Student: The target is riboflavin kinase from an unclassified Candidatus Nanohaloarchaea.

Target sequence: MVTNTLLTPKLNNLSLFCDDNNILFKCITSSNCVEGKVFSGEGKASEFLQIKEYSEFIVEKTSFKPFPGTLNLQGKPEEIKKLKKNTKKDKMEGFEKNGKEFGGMNLYHVKVEGIKCCLIEPDLTRYGENVVEICSEFRLRSKLDLENGDRVKVDKTA

Starting minibinder: QPVTLSDEERDVFDHGRIRAGIRFRNHGKLSPEVKALMARLKDAYENGTAAEVVAISRELIAASKQ

Tutor: Every structure and effect here comes from comparing computed models, and nothing is measured.

Student: How does the binder with H15→Y + R17→Q + Y45→F compare with the start?

Tutor: It is predicted to bind more tightly and becomes the parent. In helix 1, H15 lay against target K143, hydrogen-bonding to its backbone; the larger Y15 does both with L144 instead. The binder shifts, bringing its I18 against target E113 and L144. Q17 and F45 only graze the target, but no mutation can be credited alone.

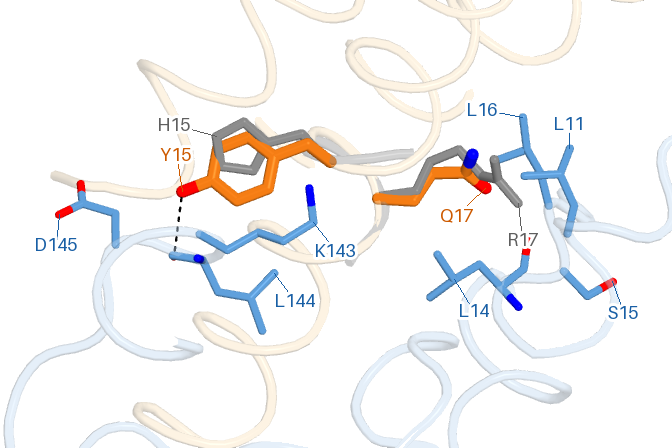
R17→Q and H15→Y near target L14, K143 and L144, with the old binder overlaid on the new pose (old side chains gray, new orange, target blue). In every panel, a dashed line is a polar contact in that particular model; the text goes by what most predictions agree on, which may be fewer bonds.

Student: Does P2→E + G16→A strengthen or weaken binding?

Tutor: It is predicted to weaken it greatly. Neither site holds a steady contact, yet the binder's Y15 slips to target K143 and its I18 leaves L144, so the effect seems indirect.

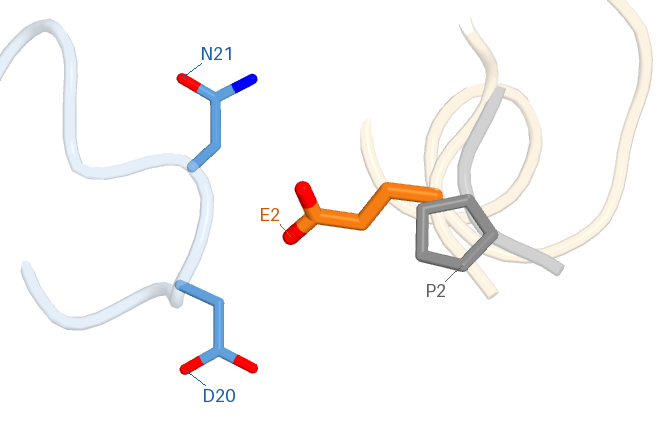
P2→E near target D20 and N21, old binder overlaid on the new pose.

Student: What is the net effect of I18→M + R19→M?

Tutor: A large predicted loss, with no reliable placement. I18 rested against target E113 and L144, and R19 hydrogen-bonded to the backbone of L144 and D145. Methionine cannot replace arginine's hydrogen-bond donors, which may matter.

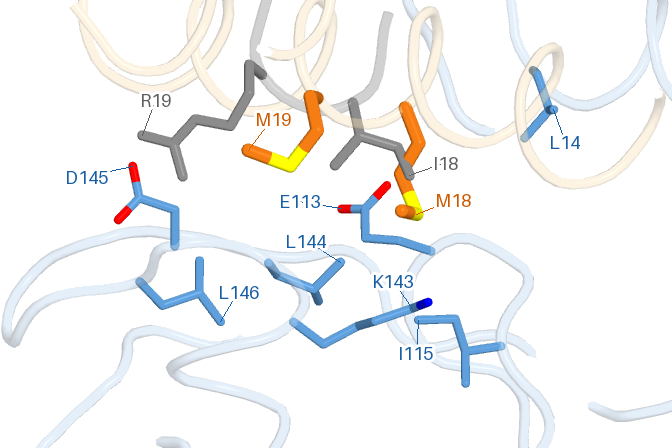
I18→M and R19→M near target E113, L144 and D145.

Student: How does N26→Q + L30→F + A39→K compare with the parent?

Tutor: Its modelled binding is far weaker. N26 hydrogen-bonded to target D150 and the R151 backbone, which Q26 merely brushes, perhaps because its amide reaches too far. F30 keeps the contact with target F25, and K39 finds no partner.

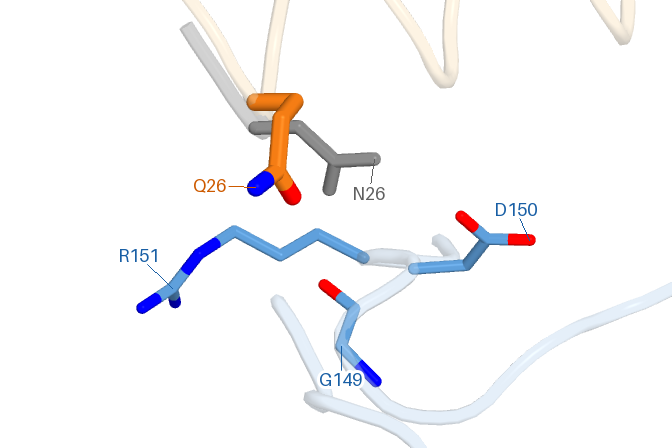
N26→Q near target G149, D150 and R151.

Student: Would I22→D + L30→Y help or hurt?

Tutor: It is predicted to hurt badly, leaving the pose uncertain. I22 lay against target D150 and V152, and L30 against F25. Aspartate probably brings an unwelcome negative charge beside D150.

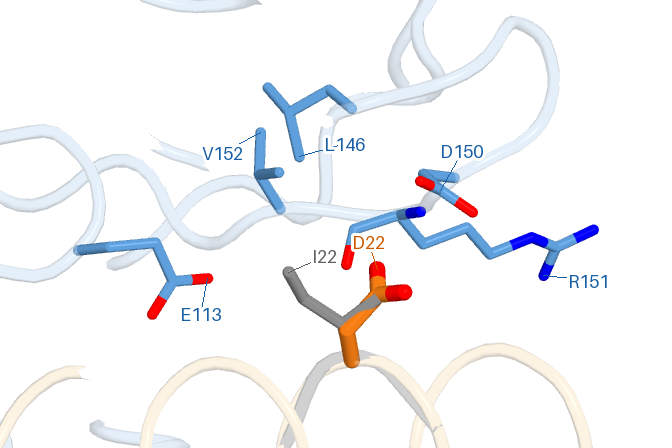
I22→D near target D150 and V152, overlaid on the parent's pose.

Student: What comes of D7→L + Y15→L + Q17→N?

Tutor: A steep predicted loss, without a dependable pose. D7 had no steady partner and Q17 only light contacts, so I suspect the removal of Y15's ring from target L144.

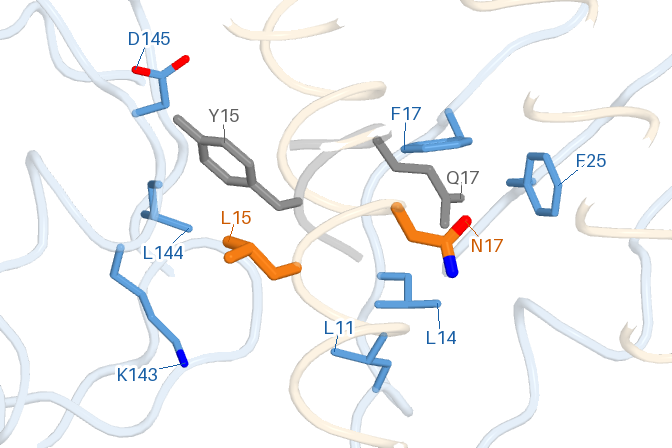
Q17→N and Y15→L near target L14, F25 and L144.

Student: How well does Q17→R + I18→T + R25→Y bind?

Tutor: Far more weakly than the parent, by prediction, and its position is unresolved. R25 formed a salt bridge with target E113 and a hydrogen bond to the R151 backbone. Tyrosine lacks that charge, while threonine offers target L144 less nonpolar surface than I18 did.

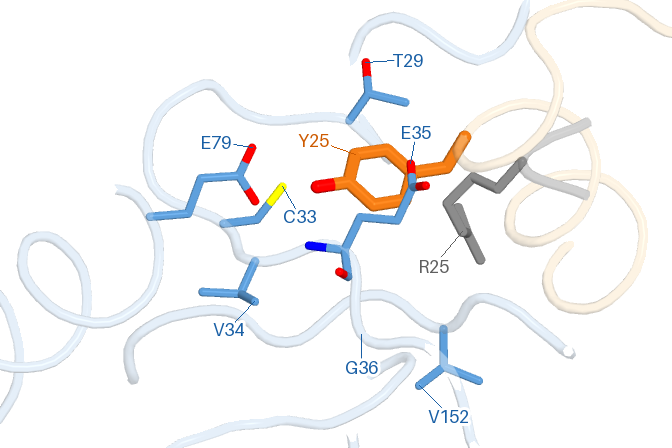
R25→Y near target E35 and V152, overlaid on the parent's pose.

Student: Which way does Y15→H + Q17→T + A50→S move binding?

Tutor: It is predicted to weaken it. H15 returns to target K143, the binder's I18 loses E113 and L144, and neither T17 nor S50 holds a contact. This echoes the start, suggesting that tyrosine helps seat helix 1.

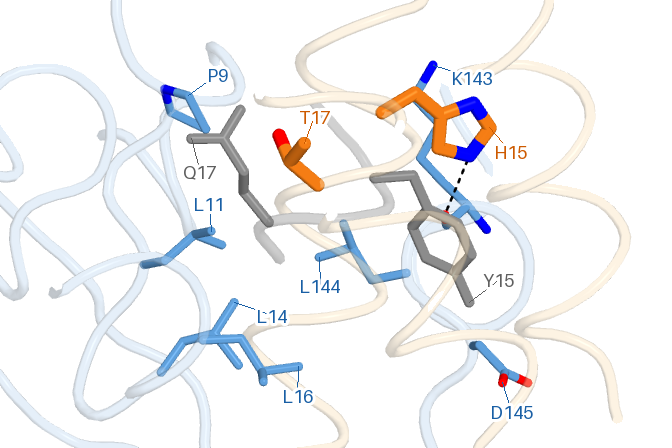
Q17→T and Y15→H near target L14, K143 and L144.

Student: And the net effect of Y15→E + R25→F?

Tutor: A large computed loss, with no trustworthy pose. The ring against target L144 and the charge paired with E113 both disappear; either could be responsible.

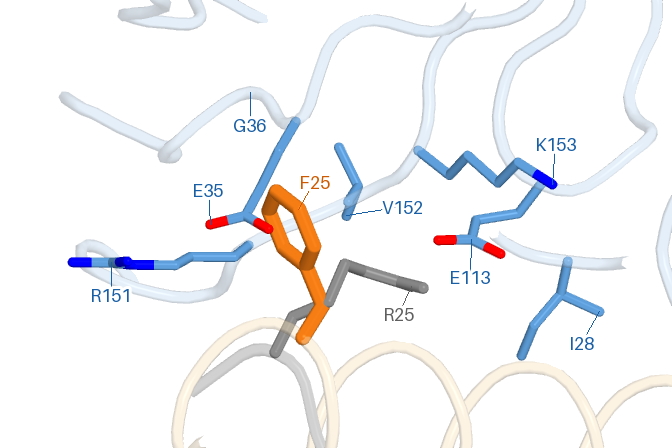
R25→F near target E35, E113 and R151, overlaid on the parent's pose.

Student: How does D14→Y + G21→K compare?

Tutor: It is expected to bind far more weakly and cannot be placed with confidence. D14 skimmed target K10, and G21 skimmed F25. Lysine may not fit where glycine brought the helix close.

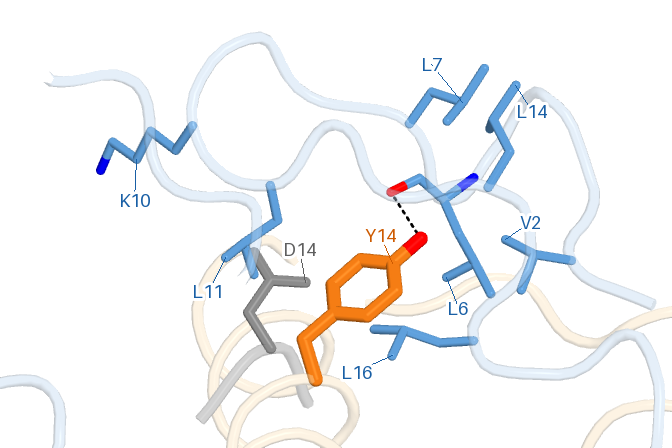
D14→Y near target L7, K10 and L11.

Student: Does A20→D + I22→V strengthen or weaken it?

Tutor: It is predicted to weaken it sharply, with the pose left in doubt. Aspartate puts a charge where A20 met target F25, and valine shortens the side chain that reached D150 and V152. Both plausibly spoil the packing.

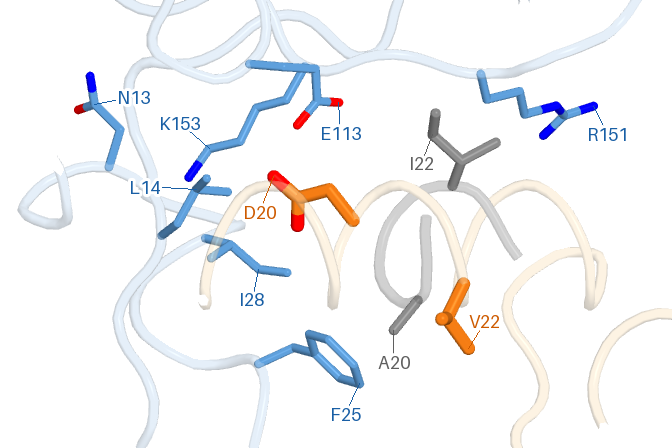
I22→V and A20→D near target F25, E113 and R151, overlaid on the parent's pose.

Student: What does A20→T + M38→F + F45→M do overall?

Tutor: It brings a large predicted loss. T20 still meets target F25. In helix 2, F38 keeps F25 and trades L16 for F17 and L24, while M45 reaches L14. But the binder shifts and its Y15 loses the hydrogen bond to L144, so added bulk may unseat it.

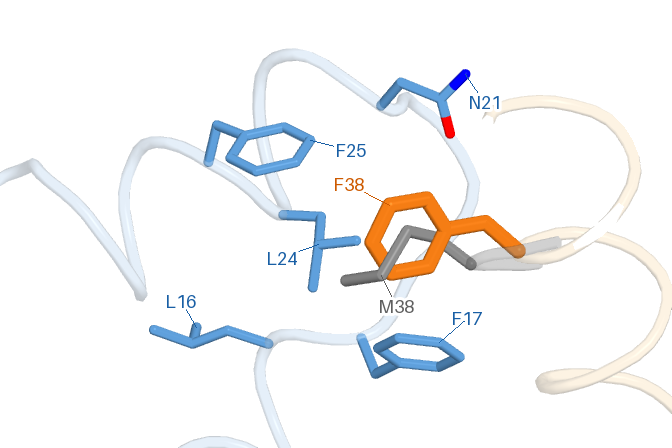
M38→F near target F17, L24 and F25.

Student: How does F13→S + F45→P fare against the parent?

Tutor: Its predicted binding is far weaker, with no clear pose. F13 had no steady contact and F45 only grazed target T8. Proline may instead disrupt helix 2, since it lacks a backbone NH.

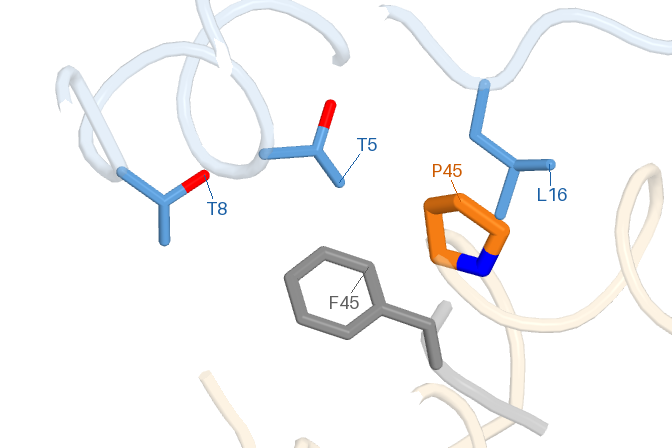
F45→P near target T5, T8 and L16, overlaid on the parent's pose.

Student: Would V34→I + E46→K tighten or loosen binding?

Tutor: It is predicted to tighten it, making this the parent. Neither helix 2 site has a steady contact before or after, so the cause is unclear. In the shifted pose, the binder's F24 meets target K26 and its R25 hydrogen-bonds to the F25 backbone, though I18 leaves L144.

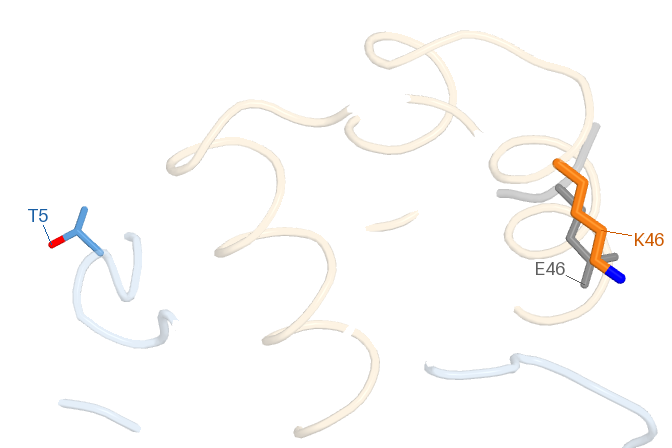
E46→K near target T5.

Student: What is the net result of D11→T + K29→G?

Tutor: A predicted loss. D11 touched target N4 and hydrogen-bonded to the T5 backbone, whereas T11 just brushes L6, which may explain it. Loop position 29 stays unengaged, and the binder's F24 loses target N22.

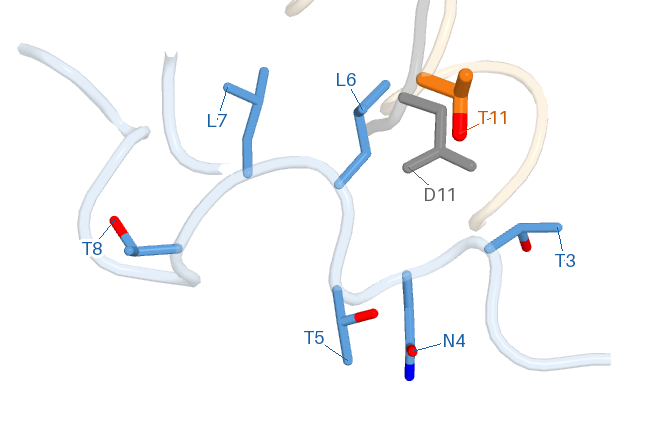
D11→T near target N4, T5 and L6.

Student: How does I22→H + K35→N compare?

Tutor: It binds far more weakly in the model, with no convincing placement. K35 had no steady partner in this parent. A polar ring probably fits target D150 and V152 less well than isoleucine.

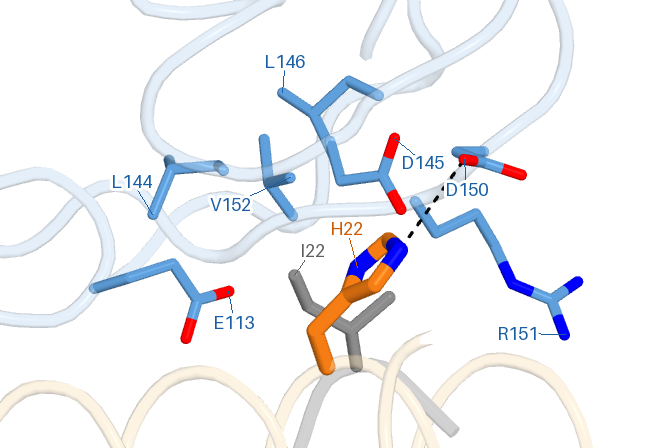
I22→H near target D150, R151 and V152.

Student: Does L30→F + L41→G help or hurt?

Tutor: It is predicted to hurt. F30 adds target N22 to its F25 contact, while G41 loses a light touch on L16. Glycine may loosen helix 2, though F30 also featured in an earlier losing round.

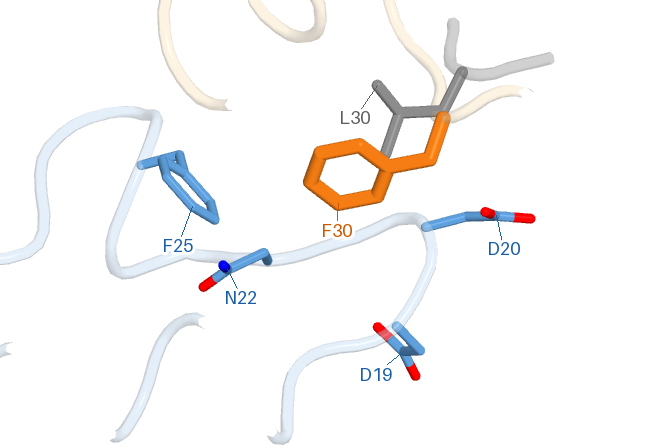
L30→F near target N22 and F25.

Student: What is the net effect of R23→H + K29→G?

Tutor: A predicted gain, and it becomes the parent. Neither site holds a contact in either version, but the binder's I18 regains target L144. Contacts don't explain why, and G29 also appeared in a weaker variant, so it cannot simply take the credit.

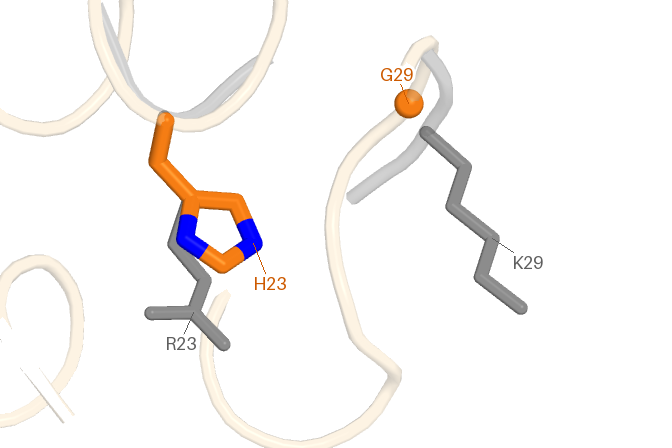
R23→H and K29→G, with no target residue close enough to draw.

Student: How does F13→R + R25→A + F45→Y compare with that parent?

Tutor: It is predicted to bind far more weakly, without a settled pose. F13 now lies against target L11 and F17, and F45 against L14, so both replacements add polarity at nonpolar contacts. Alanine also removes R25's salt bridge to target E113 and its hydrogen bonds to the F25 and R151 backbones.

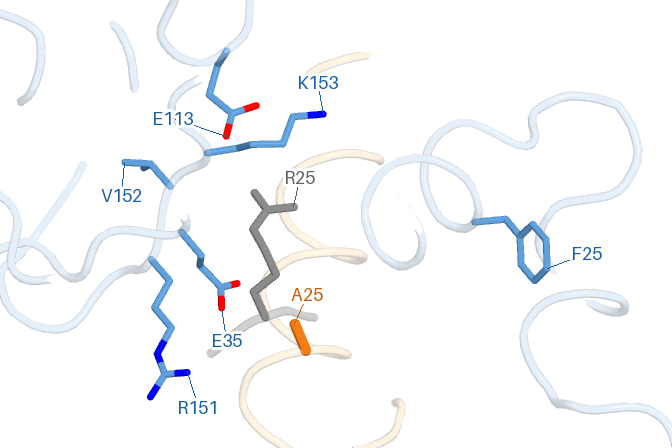
R25→A near target F25, E113 and R151.

Student: Which design is best overall?

Tutor: The one carrying H15→Y + R17→Q + R23→H + K29→G + V34→I + Y45→F + E46→K. Its predicted binding is far stronger than the start's, with a confidently modelled interface.

Final sequence: QPVTLSDEERDVFDYGQIRAGIHFRNHGGLSPEIKALMARLKDAFKNGTAAEVVAISRELIAASKQ

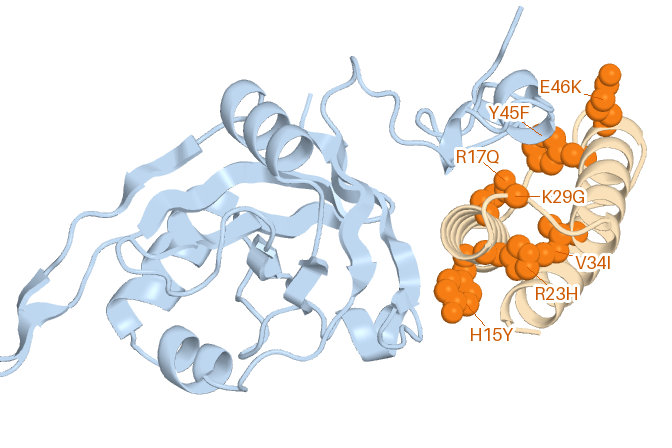
The final complex, target pale blue and binder pale orange, with side chains that differ from the start as orange spheres.

Student: So what does this target want from a binder?

Tutor: The predictions favor a helix 1 that combines packing with hydrogen bonds to the target's backbone. Tyrosine at 15 and isoleucine at 18 cover target L144, and arginine at 19 bonds to the L144 and D145 backbone. Isoleucine at 22 fits against target D150 and V152, arginine at 25 pairs with E113, and the short amide of asparagine at 26 bonds to D150 and R151.

They also favor nonpolar side chains on the target's hydrophobic helical patch: the binder's A20, F24, L30 and M38 around target F25, F13 against L11 and F17, and F45 against L14.

Avoid replacing I22 or R25, since every variant that did so fares far worse in the predictions. Be wary of charge or bulk at binder positions 20 and 21, and of proline or glycine within helix 2. Because mutations always come in groups here, each single-position preference remains an inference.